Substitutions in an antibody Fv against an EfeO-type cupredoxin-like domain

The target was an EfeO-type cupredoxin-like domain-containing protein from Gammaproteobacteria, possibly represented here by a single domain. The site combined strands, short helices and loops.

Target sequence: MSPCVYTPSVIEVQAGSPLTLKFNRKDASPCTETVLIPALEISASLKLNDITSVPVPALAVGKYEFHCQMQMYRGVINVV

Starting Fv: VH: QVQLLESGGGLVQPGGSLRLSCAASGFTFSDYGMSWVRQAPGKGLEWVSGIGPYGSSTYYADSVKGRFTISRDNSKNTLYLQMNSLRAEDTAVYYCARVTEKPSTVGGFGYWGQGTLVTVSS VL: QSVLTQPPSASGTPGQRVTISCSGSSSNGRLYFVSWYQQLPGTAPKLLIYKSKKRPSGVPDRFSGSKSGTSASLAISGLQSEDEADYYCSALDLSNGATVFGGGTKLTVL

Predicted structure:
Amino acid sequence: MSPCVYTPSVIEVQAGSPLTLKFNRKDASPCTETVLIPALEISASLKLNDITSVPVPALAVGKYEFHCQMQMYRGVINVV
Amino acid sequence: QVQLLESGGGLVQPGGSLRLSCAASGFTFSDYGMSWVRQAPGKGLEWVSGIGPYGSSTYYADSVKGRFTISRDNSKNTLYLQMNSLRAEDTAVYYCARVTEKPSTVGGFGYWGQGTLVTVSS
Amino acid sequence: QSVLTQPPSASGTPGQRVTISCSGSSSNGRLYFVSWYQQLPGTAPKLLIYKSKKRPSGVPDRFSGSKSGTSASLAISGLQSEDEADYYCSALDLSNGATVFGGGTKLTVL
Repeated sequence: MSPCVYTPSVIEVQAGSPLTLKFNRKDASPCTETVLIPALEISASLKLNDITSVPVPALAVGKYEFHCQMQMYRGVINVV
Repeated sequence: QVQLLESGGGLVQPGGSLRLSCAASGFTFSDYGMSWVRQAPGKGLEWVSGIGPYGSSTYYADSVKGRFTISRDNSKNTLYLQMNSLRAEDTAVYYCARVTEKPSTVGGFGYWGQGTLVTVSS
Repeated sequence: QSVLTQPPSASGTPGQRVTISCSGSSSNGRLYFVSWYQQLPGTAPKLLIYKSKKRPSGVPDRFSGSKSGTSASLAISGLQSEDEADYYCSALDLSNGATVFGGGTKLTVL
């Protein structure tokens, strides 16, 4: 099964600036209830048809994947 | 004060079924992910199953997939574990556990019940 | 299936610093969402550390956690006789979304 992606699936940000990710969960698929950013040990549960804010600390240059708990939905934070 | 109280354990024959309950109080139940963790006599901890705060995401250890079903009723502040096709190796104390931070399904279990004993024996 | 390896036993004398290791054997060995638990005989586990290094309220700062990619450690400084217990690590297996516990370490205070 091919993984699905978030929209947008790539988020570009400048290094050293904190940000807040806002997830608007419209997909009822059970996997989309949870989003993980494993490198940062961030976990958040997403209520269907609601916006959930996930604060992210200032990051070093690199790529930081975020995905649902079974990795069926994926995106990346690209820090430049 | 957070309280988790398991019930429904007992003696059952192999192939039988049991339903465990965990009554939660002292916190907003629907804000937190929950899990079942078991411990066989004299053995270590084994995670069994987990469920997200809103009840749609469920996760199982390979050893129980297809036999156990986790569920929750947020209106009754209760977590459940339906255990079917029980085997001798399912004999353990079963703990109800709450994830530390909200709303989340993972990230450590900060609160535990006292456990309920399930014995599977002929 | 992921396996978390802990030494089966550890020991120290009062006042010493003891570390307990936890290492993964999953596909790349990386550990995510590491937690540490203390279990006294006849009691439910108690959370000591979560998210690799965070200490919940009420846990003394002589308990600390650390992680480097493929392994994690629980450090106990100022060892006390009441620290004699079983200690478990746990981590999330990203391949299936399941939590995994280590086999446990029995700590003896001499």

Numbering ran sequentially along each chain, and residues named without a heavy-chain or light-chain label belong to the target. All structures and binding changes were computed, not measured.

In the starting model, heavy-chain CDR-H2 lay against Pro30, Glu33, Ser45 to Lys47, Gln69 and Met70, while CDR-H3 reached Thr34, Ser43 and Ser45. The light chain covered Leu36, Pro38 and Glu41 to Ser43 and extended to Gln69 and Gln71. Each mutant was compared with the parent sequence, meaning the best design up to that point.

Heavy-chain S56D, in CDR-H2, improved predicted binding. The serine had touched Pro30 and hydrogen-bonded to Glu33. The aspartate kept a backbone hydrogen bond to Glu33 and formed a salt bridge with Arg25, which probably outweighed the cost of sitting near Glu33's like charge. This mutant became the parent sequence.

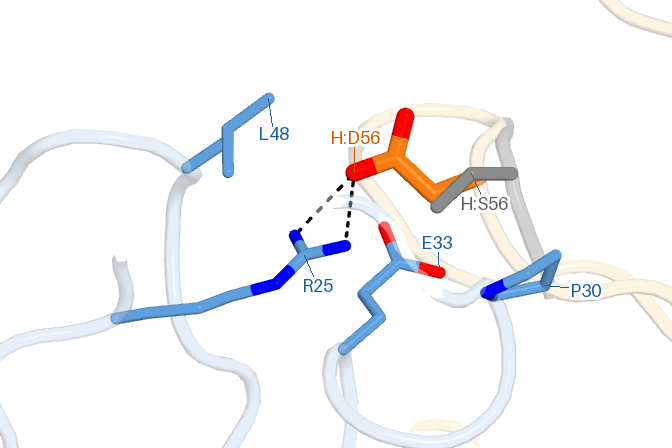
Heavy-chain S56D near Arg25, Pro30 and Glu33, with the old side chain in gray, the new one in orange and target residues in blue. Each close-up shows one of several predicted models, with close polar atoms joined by dashes; a bond that most other predictions lack is treated as absent in the text.

Heavy-chain Y59M left predicted binding essentially unchanged. The CDR-H2 tyrosine had hydrogen-bonded to Gln69 and rested against Gln69 and Met70, whereas methionine only leaned on Gln69. The lost contacts apparently mattered little, and the tyrosine stayed.

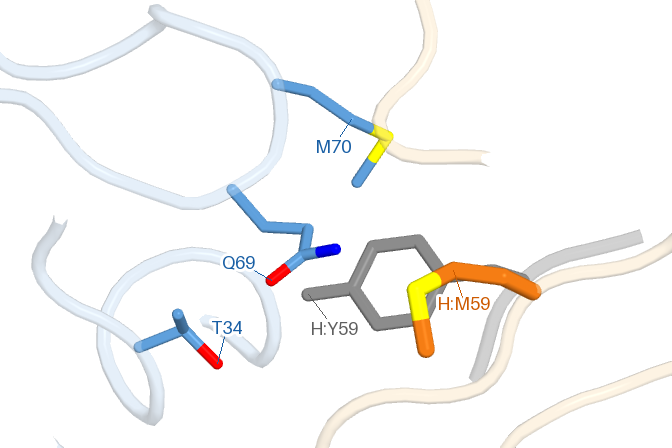
Heavy-chain Y59M with Thr34, Gln69 and Met70.

A mutant combining heavy-chain Y59N with light-chain F33L and S95N scored below the parent sequence. The heavy-chain asparagine only grazed Gln69 and Met70. In CDR-L1, phenylalanine had spanned Leu36, Pro38 and Glu41 to Ser43, but leucine reached only Glu41. Light-chain position 95 stayed at the fringe of Met70 and Gln71. Reduced packing was a plausible cause, though no single substitution could be blamed.

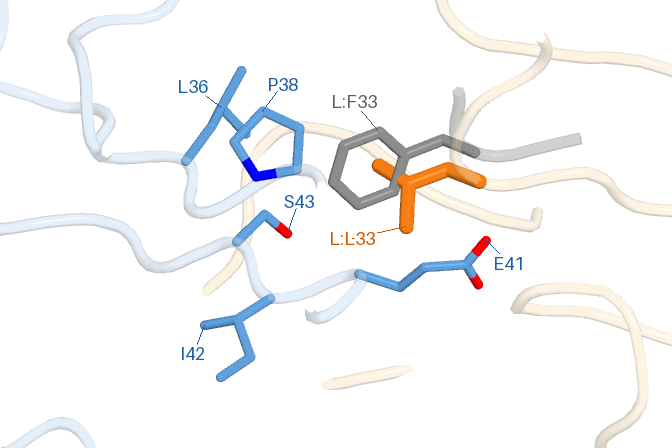
Light-chain F33L with Leu36, Pro38, Glu41, Ile42 and Ser43.

With heavy-chain Y59F, predicted binding held level. The ring still lay against Gln69 and Met70, and only the hydrogen bond to Gln69 disappeared. As the methionine had suggested, the hydroxyl seemed dispensable. The parent sequence was kept.

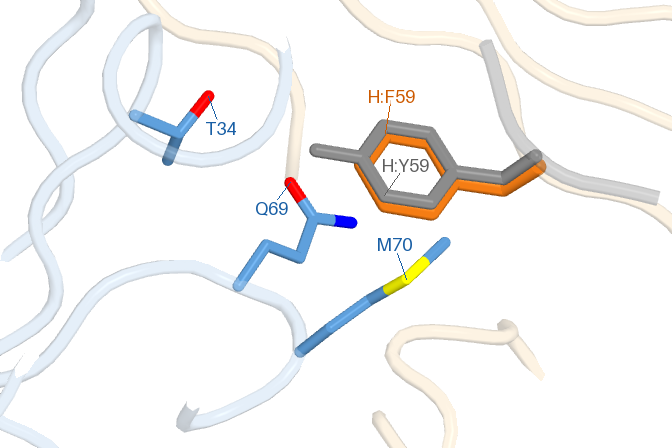
Heavy-chain Y59F with Thr34, Gln69 and Met70.

Heavy-chain Y54E and S104Y, together with light-chain V34K, were predicted to impair binding severely. Heavy-chain Tyr54 had contacted Glu33 and Ser45 to Lys47, heavy-chain Ser104 had hydrogen-bonded to Ser43 and Ser45, and light-chain Val34 had been marginal to Glu41. The mutant could not be placed reliably on the target, so there were no new contacts to interpret.

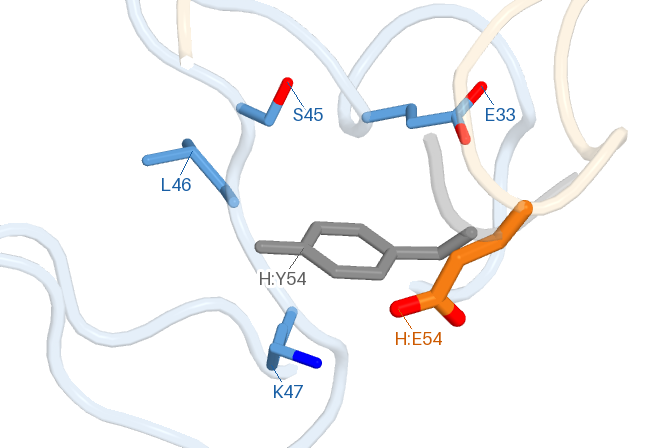
Heavy-chain Y54E with Glu33, Ser45, Leu46 and Lys47.

Light-chain S52A, in CDR-L2, made no real difference to predicted binding and was not adopted. Alanine gave up the serine's hydrogen bond to Glu41. That bond may have been expendable because other light-chain residues also engaged Glu41.

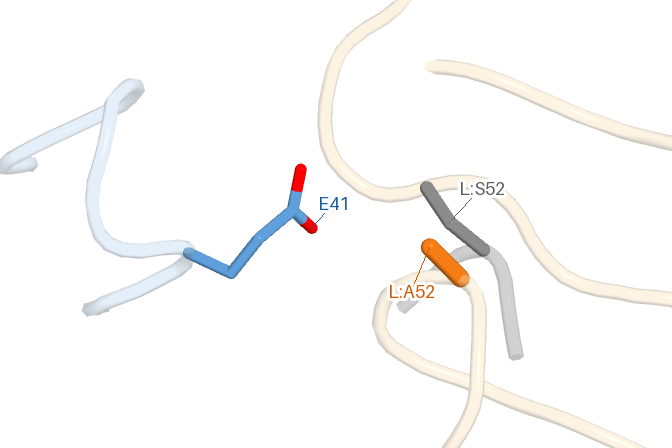
Light-chain S52A beside Glu41.

Predicted binding was sharply reduced by heavy-chain G52D. The CDR-H2 glycine had made little contact with Glu33, and the aspartate merely brushed Ser45. However, heavy-chain Tyr54 and Gly55 lost their backbone hydrogen bonds to Glu33, suggesting that a side chain here disturbed the loop's fit around the glutamate.

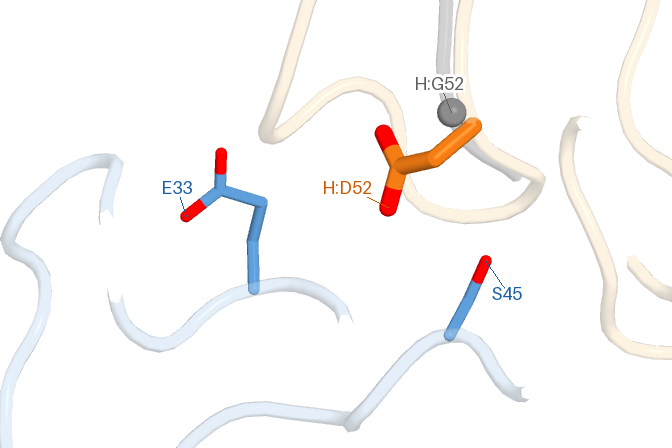
Heavy-chain G52D with Glu33 and Ser45.

Heavy-chain S57L scored above the parent sequence. Leucine gave up the serine's side-chain hydrogen bond to Glu33, but kept the backbone bond and the contacts with Pro30 and Glu33, and reached across to Gln69 and Met70. Heavy-chain Tyr59 lost some of its hold on that pair. The larger nonpolar side chain probably filled the space between Pro30 and Met70 better, and it was carried forward.

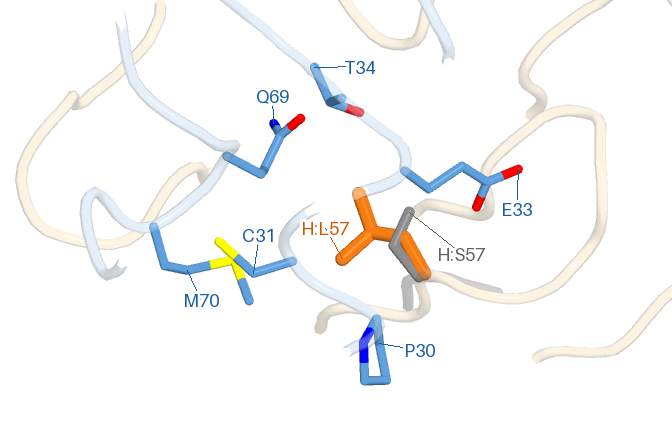
Heavy-chain S57L with Pro30, Glu33, Gln69 and Met70.

Combining heavy-chain L57S, S104T and T105V reduced predicted binding. The restored serine regained its bond to Glu33 but no longer reached Gln69 or Met70. In CDR-H3, heavy-chain Thr104 kept the hydrogen bond to Ser43 but lost the backbone bond to Ser45, and valine could not replace the bonds from heavy-chain Thr105 to Thr34 and Gln69. Undoing the leucine might alone have explained the decline, leaving the CDR-H3 effects uncertain.

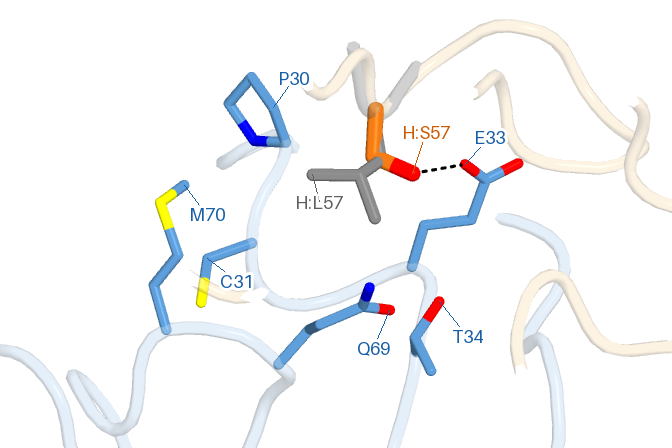
Heavy-chain L57S with Pro30, Glu33, Gln69 and Met70.

Heavy-chain D56S, L57S and P103H together also scored below the parent sequence. The serines hydrogen-bonded to Glu33, but the Arg25 salt bridge and the leucine's broad contact were gone. In CDR-H3, histidine kept the proline's main-chain pairing with Ser45 without nestling against it. Because both earlier gains were reversed, the histidine's own effect could not be judged.

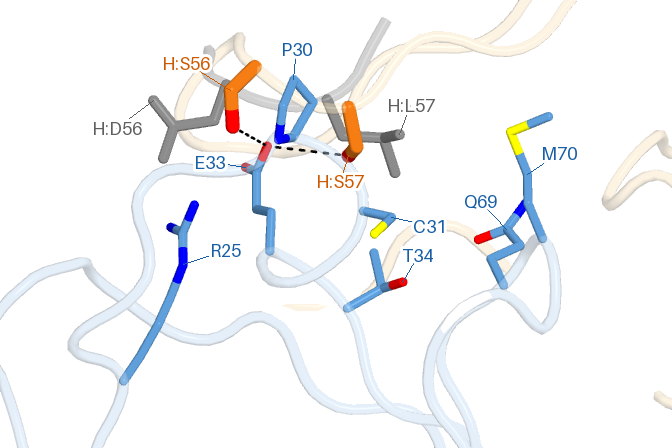
Heavy-chain D56S and L57S with Arg25, Pro30, Glu33, Gln69 and Met70.

Heavy-chain G52P was predicted to impair binding greatly. Proline pressed against Glu33, which glycine had hardly reached. Heavy-chain Leu57 picked up Cys31 but lost Gln69 and Glu33, including its backbone hydrogen bond. Since both a charged and a nonpolar replacement disrupted neighboring contacts, the loop probably needed glycine's small size or backbone freedom.

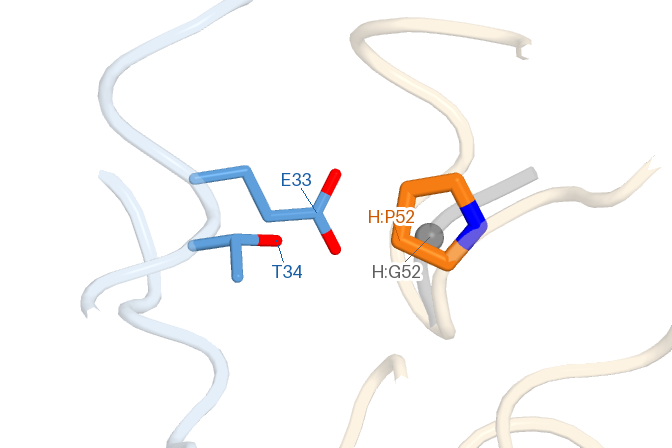
Heavy-chain G52P with Glu33 and Thr34.

Predicted binding fell steeply with heavy-chain Y54R. Arginine kept the backbone bond to Glu33 and added a hydrogen bond to Ser45, but of the surface the ring had covered, from Glu33 to Lys47, it lay only against Lys47. Losing the flat aromatic face, and perhaps bringing a positive charge near that lysine, were likely costs.

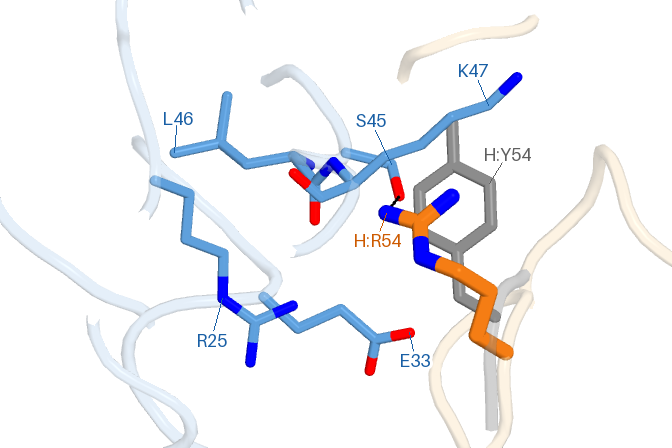
Heavy-chain Y54R with Glu33, Ser45, Leu46 and Lys47.

Heavy-chain Y54F scored about the same as the parent sequence, which was retained. Phenylalanine reproduced the tyrosine's contacts with Glu33, Ser45, Leu46 and Lys47, including the backbone bond. Set beside the arginine, this suggested that the ring mattered and the hydroxyl did not.

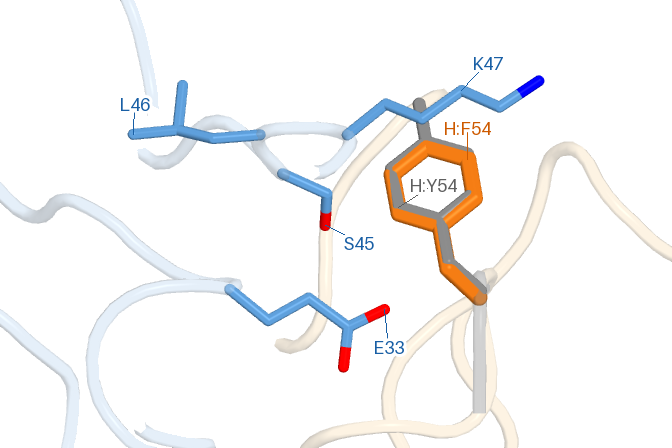
Heavy-chain Y54F with Glu33, Ser45, Leu46 and Lys47.

Light-chain F33N caused a large reduction in predicted binding. Asparagine preserved the backbone hydrogen bond to Glu41 but none of the ring's packing against Pro38 and Glu41 to Ser43. A small polar side chain seemed a poor cover for this partly hydrophobic patch.

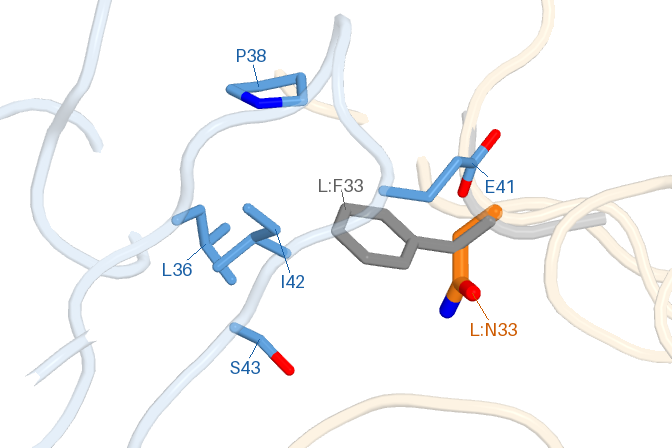
Light-chain F33N with Leu36, Pro38, Glu41, Ile42 and Ser43.

Heavy-chain L57D scored far below the parent sequence. Aspartate lost the leucine's contacts with Pro30, Gln69 and Met70 and touched only Glu33. Backbone bonds to Glu33 from heavy-chain positions 54, 56 and 57 disappeared. Charge repulsion was a likely cause, since this aspartate, unlike heavy-chain Asp56, found no compensating salt bridge.

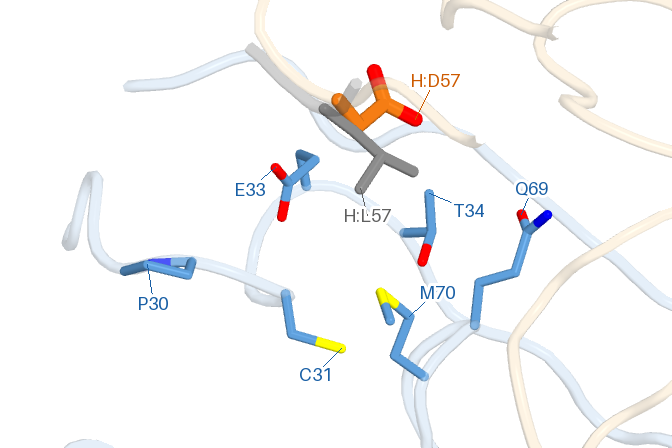
Heavy-chain L57D with Pro30, Glu33, Gln69 and Met70.

Heavy-chain S104D and T105N with light-chain T99D improved predicted binding. The heavy-chain aspartate kept the serine's bonds to Ser43 and Ser45, while the asparagine lost the threonine's bonds to Thr34 and Gln69. Light-chain position 99, in CDR-L3, had no stable target contact before or after. Nearby, heavy-chain Val106 settled against Leu36, and light-chain Lys51 switched from Glu41 to a hydrogen bond with Ser43. These shifts may have helped, but the contacts did not clearly explain the gain or single out a substitution. All three entered the parent sequence.

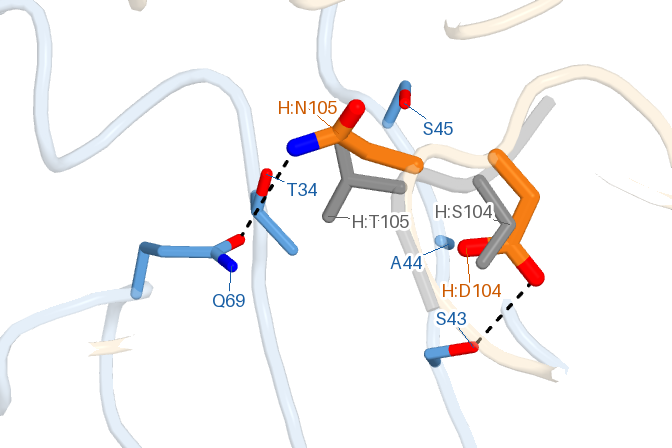
Heavy-chain S104D and T105N with Thr34, Ser43, Ser45 and Gln69.

Light-chain F33M was predicted to impair binding. Methionine held on to Glu41, including the backbone bond, but lost Leu36, Pro38, Ile42 and Ser43, and light-chain Lys51 lost its bond to Ser43. Like leucine earlier, it covered little of the patch, suggesting that the ring's breadth mattered as well as its hydrophobicity.

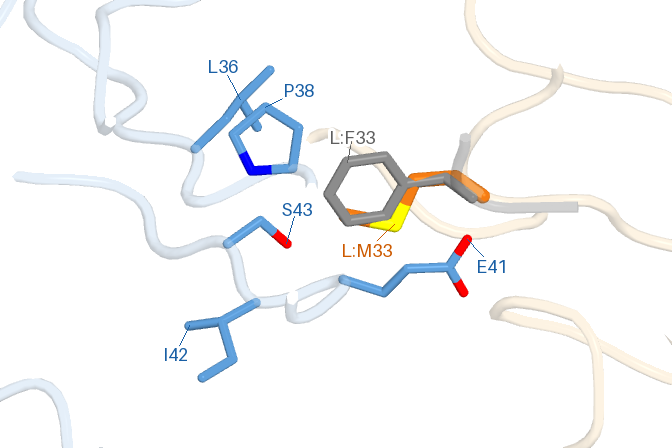
Light-chain F33M with Leu36, Pro38, Glu41, Ile42 and Ser43.

The best design carried heavy-chain S56D, S57L, S104D and T105N and light-chain T99D. Its predicted binding was greatly improved over the start, and its interface was modelled with confidence.

Final Fv: VH: QVQLLESGGGLVQPGGSLRLSCAASGFTFSDYGMSWVRQAPGKGLEWVSGIGPYGDLTYYADSVKGRFTISRDNSKNTLYLQMNSLRAEDTAVYYCARVTEKPDNVGGFGYWGQGTLVTVSS VL: QSVLTQPPSASGTPGQRVTISCSGSSSNGRLYFVSWYQQLPGTAPKLLIYKSKKRPSGVPDRFSGSKSGTSASLAISGLQSEDEADYYCSALDLSNGADVFGGGTKLTVL

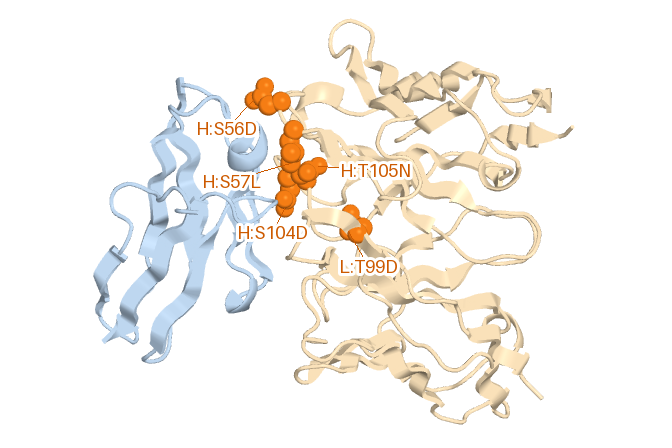
The final complex, with the target in pale blue, the Fv in pale orange and the side chains that differ from the start as orange spheres.

Overall, the predictions favored a CDR-H2 loop that held Glu33 through backbone hydrogen bonds. On the heavy chain, this meant glycine at 52, an aromatic ring at 54 against Ser45 to Lys47, aspartate at 56 facing Arg25, and leucine at 57 between Pro30 and Met70. On the light chain, they favored phenylalanine at 33 across Leu36, Pro38 and Glu41 to Ser43. CDR-H3 bonds to Ser43 and Ser45 and the salt bridge from light-chain Lys67 to Glu41 were also part of the final model, while heavy-chain Asp104 and Asn105 and light-chain Asp99 were supported only as a group.

The hydroxyls at heavy-chain 54 and 59 and light-chain 52 appeared optional. The predictions argued against replacing heavy-chain Gly52, removing the rings at heavy-chain 54 or light-chain 33, or placing an unpaired negative charge against Glu33 at heavy-chain 57.